Designing a minibinder against a cystatin domain-containing protein from Leuciscidae

Target sequence: MTTEKQMPGGWSTEKPVTDEVENMCIKVANQAGVHFDVFIPKTYRHQTVAGRNFLVKVKVAEDDKYLHAMIFQAPSEGGKLTVKGVQYPKSNKDPLVPF

Starting minibinder sequence: GRYRYRFRVRARLADGRTIEDEKLVDELAASEFPASGGPAILFPALADDLPLRADPDSPAAREFRDFVERARARARAGSPAAQFTFFVDEERVQ

The predicted pose of the binder on its target:
């Protein structure tokens, strides 16, 4: 079986961001009105609920500084995005763990 | 509908201790606190390292910024190199 089947807790394995996930991150940052010199989504895990939860690792500096963001996409309302939480600072090797 | 927002923080200190706090912000119209959880939530933990510009006129954003600043002050008093987890939960007022 592939690593795409649901793990305990219903979260996927960690995978590189797709264009869709990258665009979600950019949209959230734009909605937030914040400016980053470095903003590079790298990997994510997702969970299917009523809607979708995304846990995304984002590089936010030239050195080893990342954040992990929990983003919820609503099942309707045009797929409205809500940031549920953020962990910072993180390093590249920190595991992407739901929080 | 009307909503109550719960801000939560967990800071893990370098010595292994955990500091937790929360604050309830009373009933806000959804239009006053953007569906994305607002600019003040995503990135306050980055303020020490990066300039952050957020809309300061939202009451909820001001409350959250104050909450984050207090959490950072507590963590610095306890230990350097704190790692922060910030949460925002919505609760419908019944």

All structures and effects described here came from computer prediction, and none was confirmed by experiment.

The starting binder served as the template, the best design so far. Design 1 introduced Asp49→Lys, Leu52→Phe and Phe86→Ile and was predicted to bind far more weakly, with no reliable placement on the target. The binder's loop residue Asp49 had formed a salt bridge with target Lys65 and a hydrogen bond to target Tyr88, so charge reversal may have replaced attraction with repulsion. Leu52, also in a loop, had only grazed target Val34, while Phe86 in the binder's third strand had paired through its backbone with target Val86.

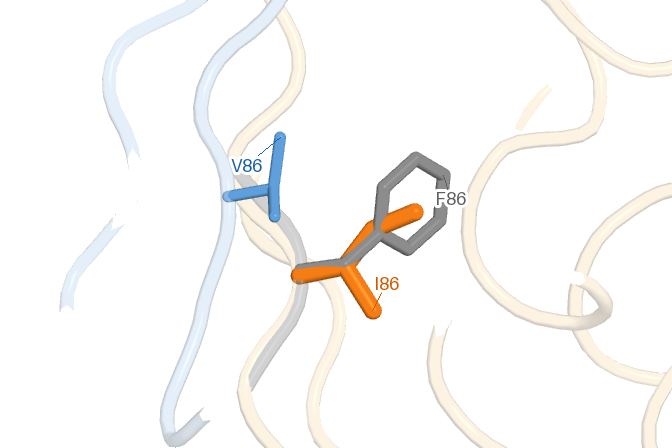
Phe86→Ile beside target Val86, with the old side chain in gray, the new one in orange and target residues in blue. These views use one predicted model apiece and draw its polar contacts as dashes; the description keeps to bonds found in a majority of the models.

Design 2 combined Ala45→Ile, in the binder's first helix, with the loop substitution Leu50→Tyr. The pair was computed to be unfavorable. Neither residue at 45 touched the target consistently, and tyrosine lost the leucine's packing against target Phe36, perhaps because its larger, polar ring fitted poorly. The binder shifted and its Asp49 no longer bonded to target Tyr88.

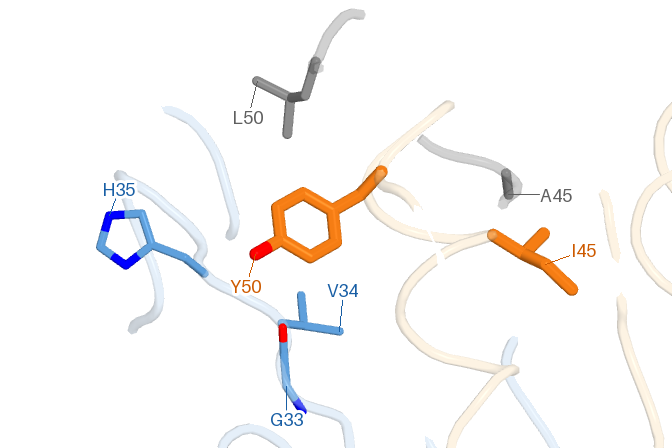
Leu50→Tyr and Ala45→Ile near target Gly33, Val34 and His35, with the old binder overlaid on the new pose.

With Phe43→Arg, Leu50→Gln and Phe84→Ile, design 3 was predicted to bind more weakly. Phe43, in the first helix, had covered target Ala29, Ala32, Val34 and Phe36, whereas arginine only brushed Val34. Glutamine lost the Phe36 contact, and the binder moved. In the third strand, Ile84 preserved a backbone hydrogen bond to target Tyr88, so placing polar groups on a hydrophobic surface seemed the likelier problem.

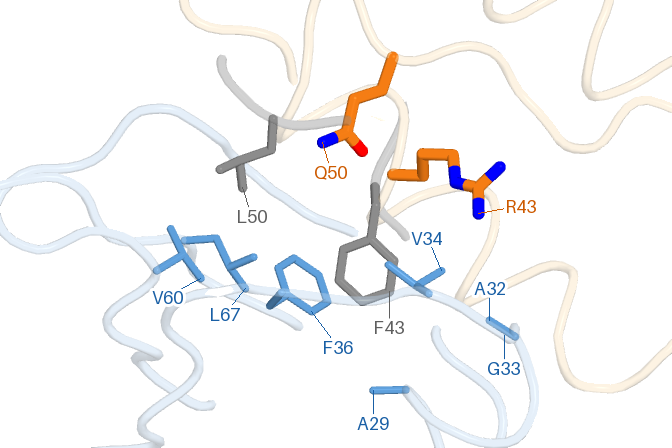
Phe43→Arg and Leu50→Gln with target residues including Ala29, Ala32, Val34 and Phe36.

Design 4 carried Arg53→Leu, Phe84→Val and Thr85→Tyr, which together were computed to be strongly unfavorable and left no dependable pose. Arg53 had lain in a loop, lightly touching target residues 32 to 35. Thr85, in the third strand, had hydrogen-bonded to target Gln87 and packed against it and Phe99. A bulky tyrosine may have crowded that site, although the substitutions could not be judged separately.

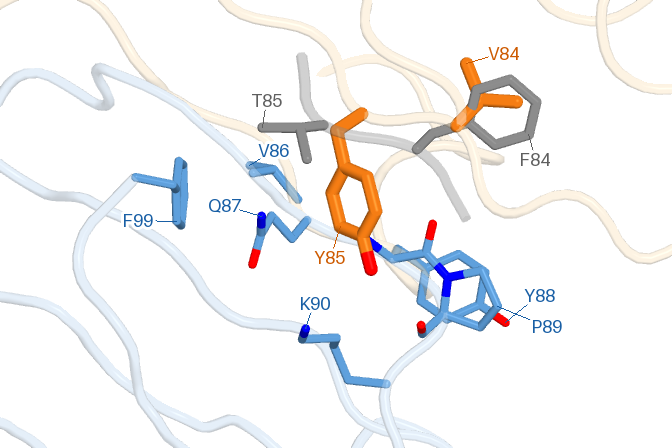
Thr85→Tyr and Phe84→Val, overlaid on the earlier pose, near target Gln87, Tyr88 and Phe99.

Ala45→Phe, Leu50→Glu and Thr85→Ala made up design 5, for which much weaker binding was predicted. The complex was too uncertain to interpret. Alanine lacked the hydroxyl that could bond to target Gln87, and glutamate put a charge where leucine had met target Phe36. Either might have mattered, as might the added bulk at 45.

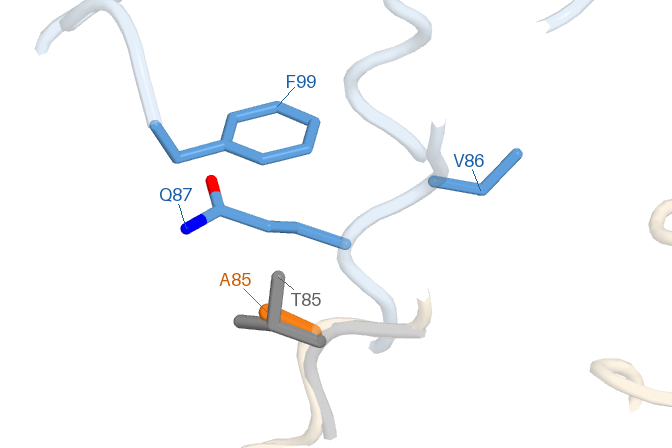
Thr85→Ala beside target Val86, Gln87 and Phe99.

Design 6 tested Arg53→Gly, Phe84→Lys and Phe86→Thr. It was predicted to bind far more weakly and could not be positioned with confidence. Both phenylalanines had paired with the target strand through backbone atoms, which their replacements also possessed. Their rings may therefore have helped hold the binder's strand in shape, while glycine may have loosened the loop.

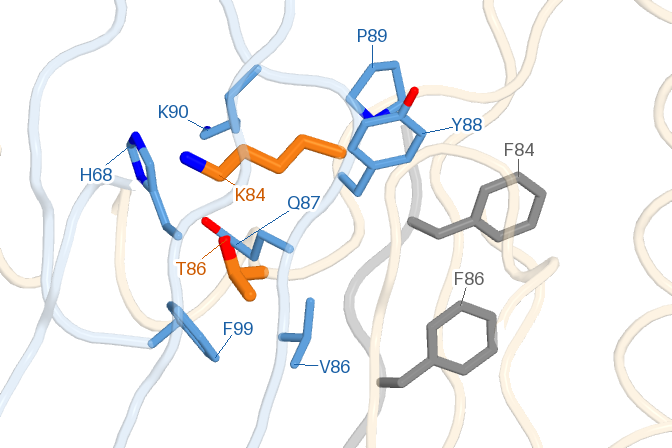
Phe84→Lys and Phe86→Thr, overlaid on the earlier pose, along target Val86 to Lys90.

In design 7, the loop substitutions Ala35→Gly and Ser36→Gly were computed to be roughly neutral, and the template was retained. The glycines gave up faint contacts around target Gln31 and Lys80 to Thr82. Binder Asp55 gained a backbone hydrogen bond with target Gly33 while Asp49 lost its bond to target Tyr88, changes that may have offset each other.

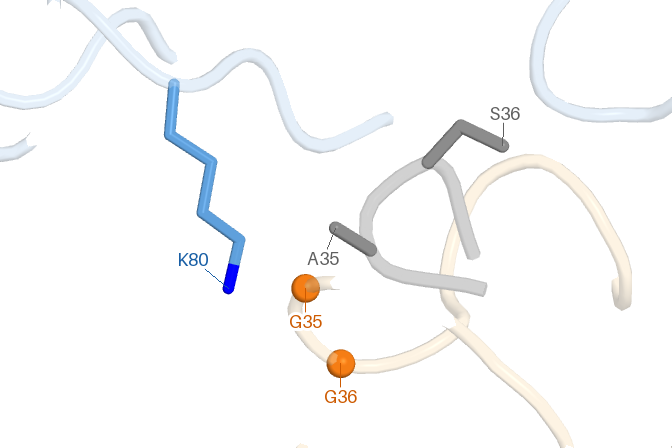
Ser36→Gly and Ala35→Gly near target Lys80, with the old binder overlaid on the new pose.

Design 8 brought together Ala35→Gly, Gly38→Asn and Ala82→Pro, all in loops, and was predicted to bind more tightly. Gly38 had made no lasting contact, but asparagine packed against target Val83 and hydrogen-bonded to its backbone, a natural role for an amide at a strand edge. Gly35 again lost its faint contacts, and Pro82, like alanine, only skimmed target Pro89. Binder Pro51 now packed on target Ala61, and Arg53 formed a salt bridge with target Asp37. Asn38 was a plausible but unproven contributor, and all three substitutions entered the template.

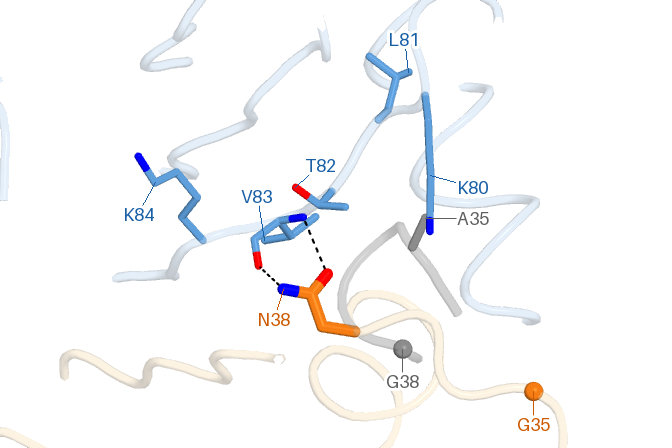
Gly38→Asn and Ala35→Gly alongside target Lys80 to Lys84.

The loop substitutions Arg53→Trp and Asp55→Phe, in design 9, were computed to be unfavorable. Arg53 had made backbone and side-chain hydrogen bonds with target His35, besides its salt bridge to Asp37. Tryptophan kept only the packing on His35, and Phe55 lost a marginal contact with target Gly33. Binder Pro51 also lost its backbone bond to target Asp37, suggesting that aromatic bulk could not replace this polar network.

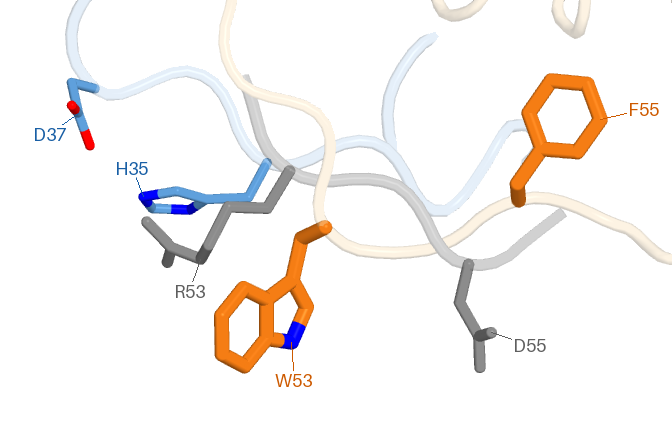
Arg53→Trp and Asp55→Phe near target His35 and Asp37.

For design 10, with Pro39→Thr, Phe84→His and Phe87→Glu, the prediction was much weaker binding and no trustworthy pose. The binder's loop residue Pro39 had packed against target Ala32 and Val83, while in the third strand Phe84 had rested on target Tyr88 and Phe87 on target Phe99. Each replacement was more polar, so lost hydrophobic packing was a reasonable explanation.

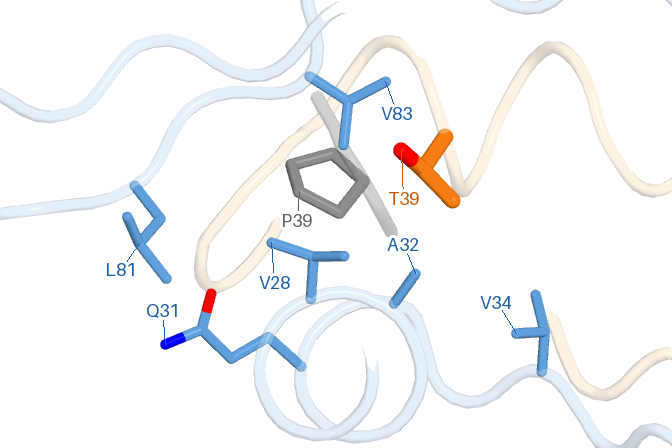
Pro39→Thr among target residues including Ala32, Val34 and Val83.

Design 11 paired Leu42→Phe, in the first helix, with Leu50→Pro and was predicted to bind more weakly. Phenylalanine exchanged a contact with target Val86 for broader packing on Val28, Ala29, Val34, Phe36 and Val83. However, proline lost the leucine's contacts with target Val60 and Lys65, and binder Asn38 lost its hold on target Val83. Wider contact at one position apparently did not make up for losses elsewhere.

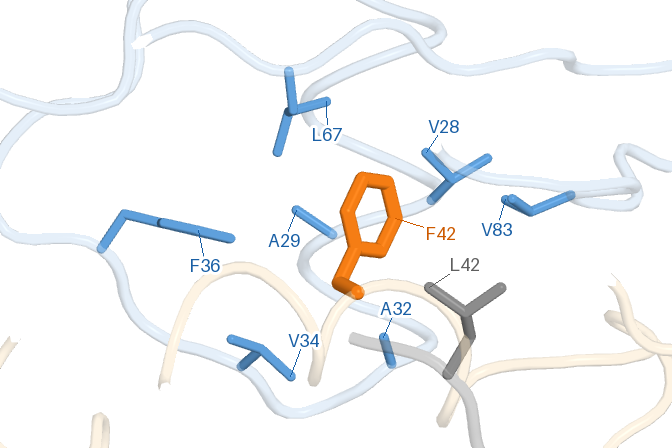
Leu42→Phe near target Val28, Ala29, Val34, Phe36 and Val83, with the old binder overlaid on the new pose.

Ser36→Gly and Ala47→Ile, in design 12, were computed to be favorable. Neither original residue had contacted the target steadily. Isoleucine reached from the first helix onto target Tyr88, whose ring suited a nonpolar partner, and Gly36 grazed target Gln31. The binder settled differently: its Ala40 met target Val83 and its Pro44 met target Val86 and Tyr88, while its Pro39 left target Ala32 and Val83. The gain may have reflected this whole rearrangement. Both substitutions were carried forward.

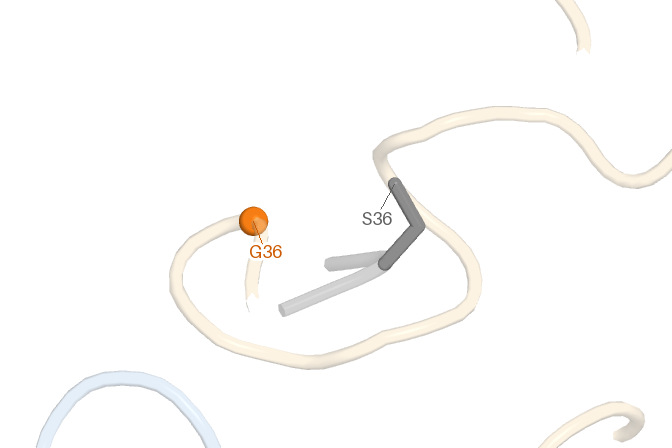
Ser36→Gly, with the old binder overlaid on the new pose and no target residue near enough to draw.

Design 13 added Ile41→Leu and Phe86→Leu and was predicted to bind more tightly. In the first helix, Ile41 had touched target Val34 and Leu67. Leucine, which branches farther from the backbone and generally suits helices better, packed against target Val28, Ala29, Leu67 and Val83. Leu86 maintained the backbone bond to target Val86. Elsewhere, binder Gly37 gained a backbone bond with target Gln31, Val88 packed on target Lys84, and Glu90 formed a salt bridge with target Lys80. This design became the template.

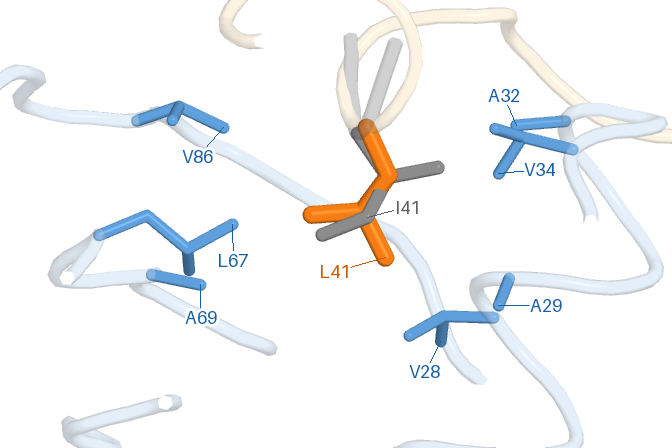
Ile41→Leu among target residues including Val28, Ala29, Val34 and Leu67.

Design 14 changed the third strand with Phe84→Lys and Val88→Tyr. The result was computed to be strongly unfavorable, with no credible complex. Phe84 and Val88 had made backbone bonds to target Tyr88 and Lys84, respectively, and valine had also packed on that lysine. The added charge or bulk may have disturbed the strand pairing.

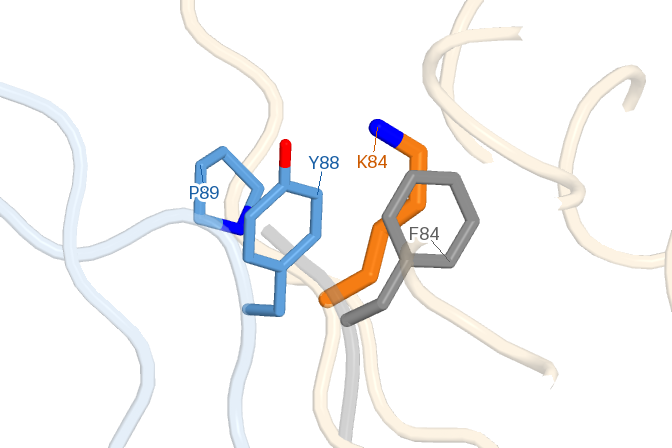
Phe84→Lys beside target Tyr88 and Pro89.

Weaker binding was predicted for design 15, which contained Leu52→Pro and Leu86→Ala. Leu52 had by now packed against target Val34 and Phe36, and the shorter, rigid proline reached neither, a likely cost. Ala86 kept its backbone bond. Binder Phe43 gained contact with target Tyr88, but Val88 lost its packing on target Lys84.

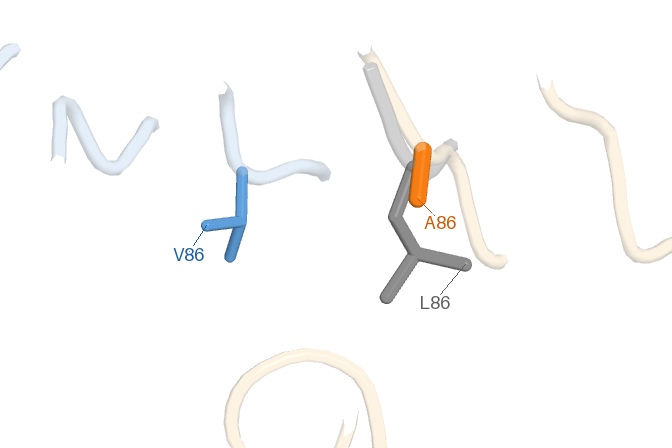
Leu86→Ala opposite target Val86.

Design 16 combined the loop substitution Pro51→Lys with the reversion Leu86→Phe and was computed to be unfavorable. Proline had packed against target Asp37 and bonded to its backbone. Despite its complementary charge, lysine formed no salt bridge there and only brushed target His35 and Phe36, suggesting that proline had helped shape the loop. Phe86 retained the strand bond, although binder Val88 again lost its packing.

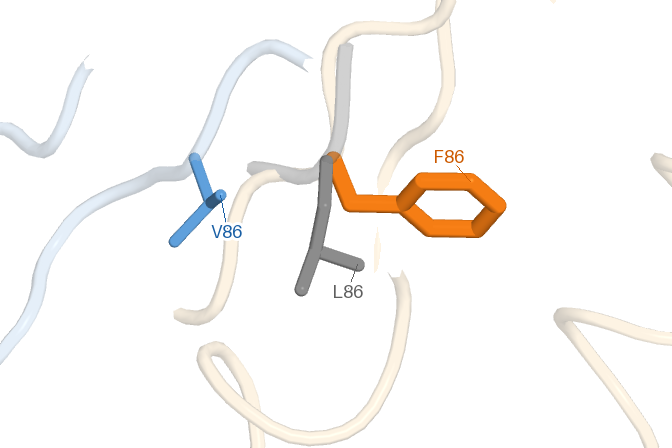
Leu86→Phe opposite target Val86.

With Pro51→Arg and Glu90→Leu, design 17 was predicted to bind far more weakly. Arginine lost the contacts with target Asp37, consistent with a structural role for proline. In the third strand, leucine could not reproduce Glu90's salt bridge to target Lys80 or its hydrogen bond to Thr82, which it merely grazed. Binder Gly37 also lost its bond to target Gln31, and Asp48 its salt bridge to target Lys65.

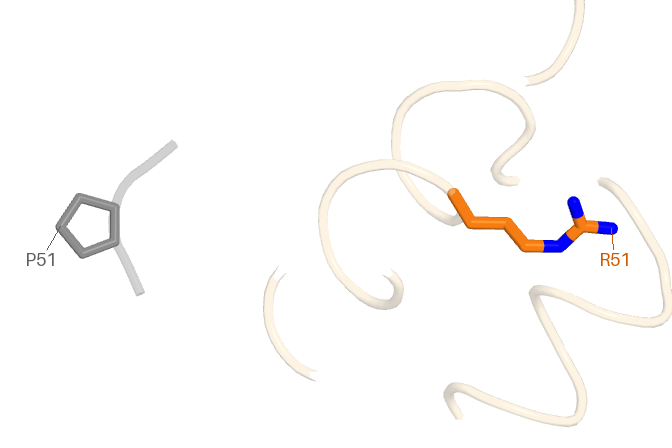
Pro51→Arg, with the old binder overlaid on the new pose and no target residue within drawing range.

Design 18 introduced Asp48→His, Pro82→Tyr and Phe84→Met, a set computed to be unfavorable. Asp48, in the first helix, had made that salt bridge and a hydrogen bond to target Tyr88. Histidine packed on target Tyr88 and Pro89 but made neither polar interaction, probably in part because it lacked a negative charge. Tyr82 still only skimmed target Pro89, and Met84 kept the backbone bond.

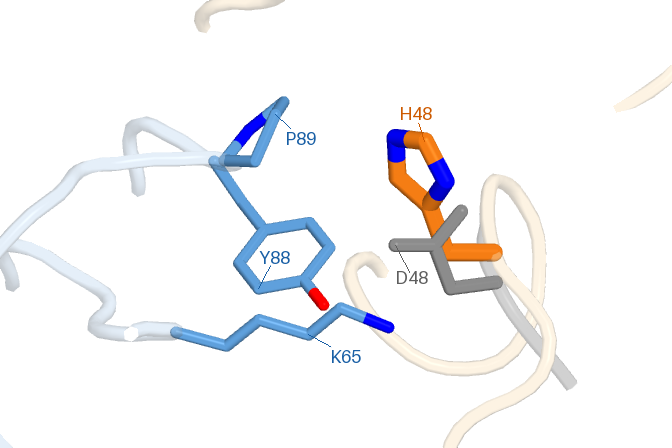
Asp48→His with target Lys65, Tyr88 and Pro89.

Asn38→Gln and Pro44→Trp, in design 19, left predicted binding about unchanged and were not adopted. The longer glutamine kept the bond to target Val83, added bonds to Gln31 and the Leu81 backbone, and packed on Val28, Gln31 and Ala32. Tryptophan retained proline's contacts with target Leu67 and Tyr88, left Val86, and reached Val34, Phe39 and Val60. Other contacts came and went, including the loss of binder Gly37's backbone bond, but they did not clearly explain why the extra packing brought no gain.

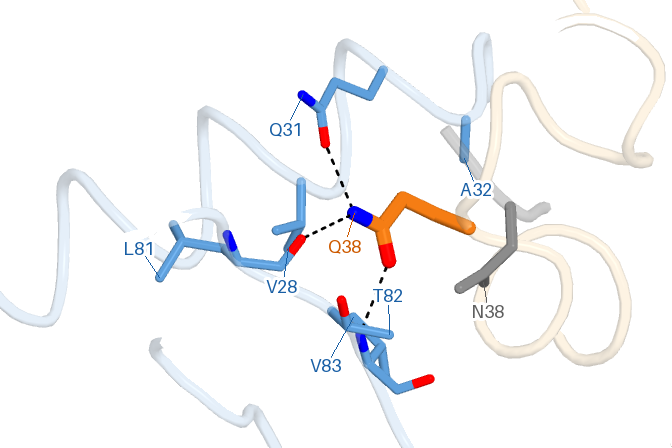
Asn38→Gln near target Val28, Gln31, Ala32, Leu81 and Val83.

Design 13 was the best overall. It carried Ala35→Gly, Ser36→Gly, Gly38→Asn, Ile41→Leu, Ala47→Ile, Ala82→Pro and Phe86→Leu, had a confidently modelled interface, and was predicted to bind far more tightly than the starting binder.

Final sequence: GRYRYRFRVRARLADGRTIEDEKLVDELAASEFPGGGNPALLFPALIDDLPLRADPDSPAAREFRDFVERARARARAGSPAPQFTLFVDEERVQ

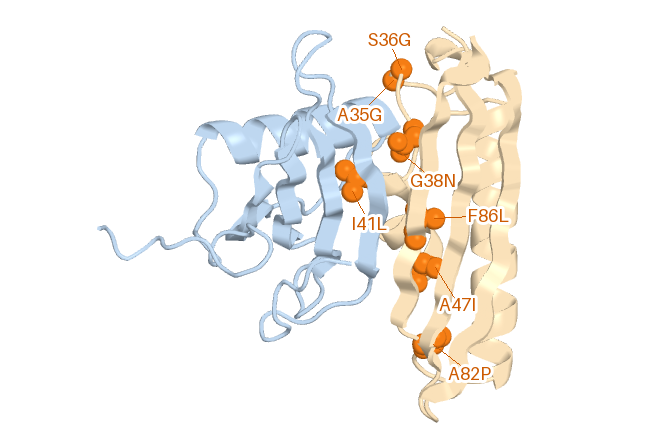
The final complex, with the target in pale blue, the binder in pale orange and side chains that differ from the start as orange spheres.

Because substitutions were always made in groups, the preferences at individual positions remained inferences. The predictions favored nonpolar binder residues over the target's hydrophobic face: Leu41 against Val28, Ala29, Leu67 and Val83; Phe43 against Val86; Pro44 and Ile47 against Tyr88; and Leu50 and Leu52 around Phe36. They also favored a binder strand paired with target Lys84, Val86 and Tyr88, carrying hydrophobic residues at 84 and 86 to 88, with Thr85 bonding to target Gln87.

Around this core, the predictions favored an amide at binder position 38 for the target's Val83 backbone, acidic residues at 48 and 90 for target Lys65 and Lys80, and Pro51 and Arg53 beside target Asp37 and His35. They disfavored designs that made the hydrophobic positions polar, removed the salt bridges, replaced Pro51, or put proline at 50 or 52. Larger side chains with more contacts were not enough by themselves to tighten predicted binding.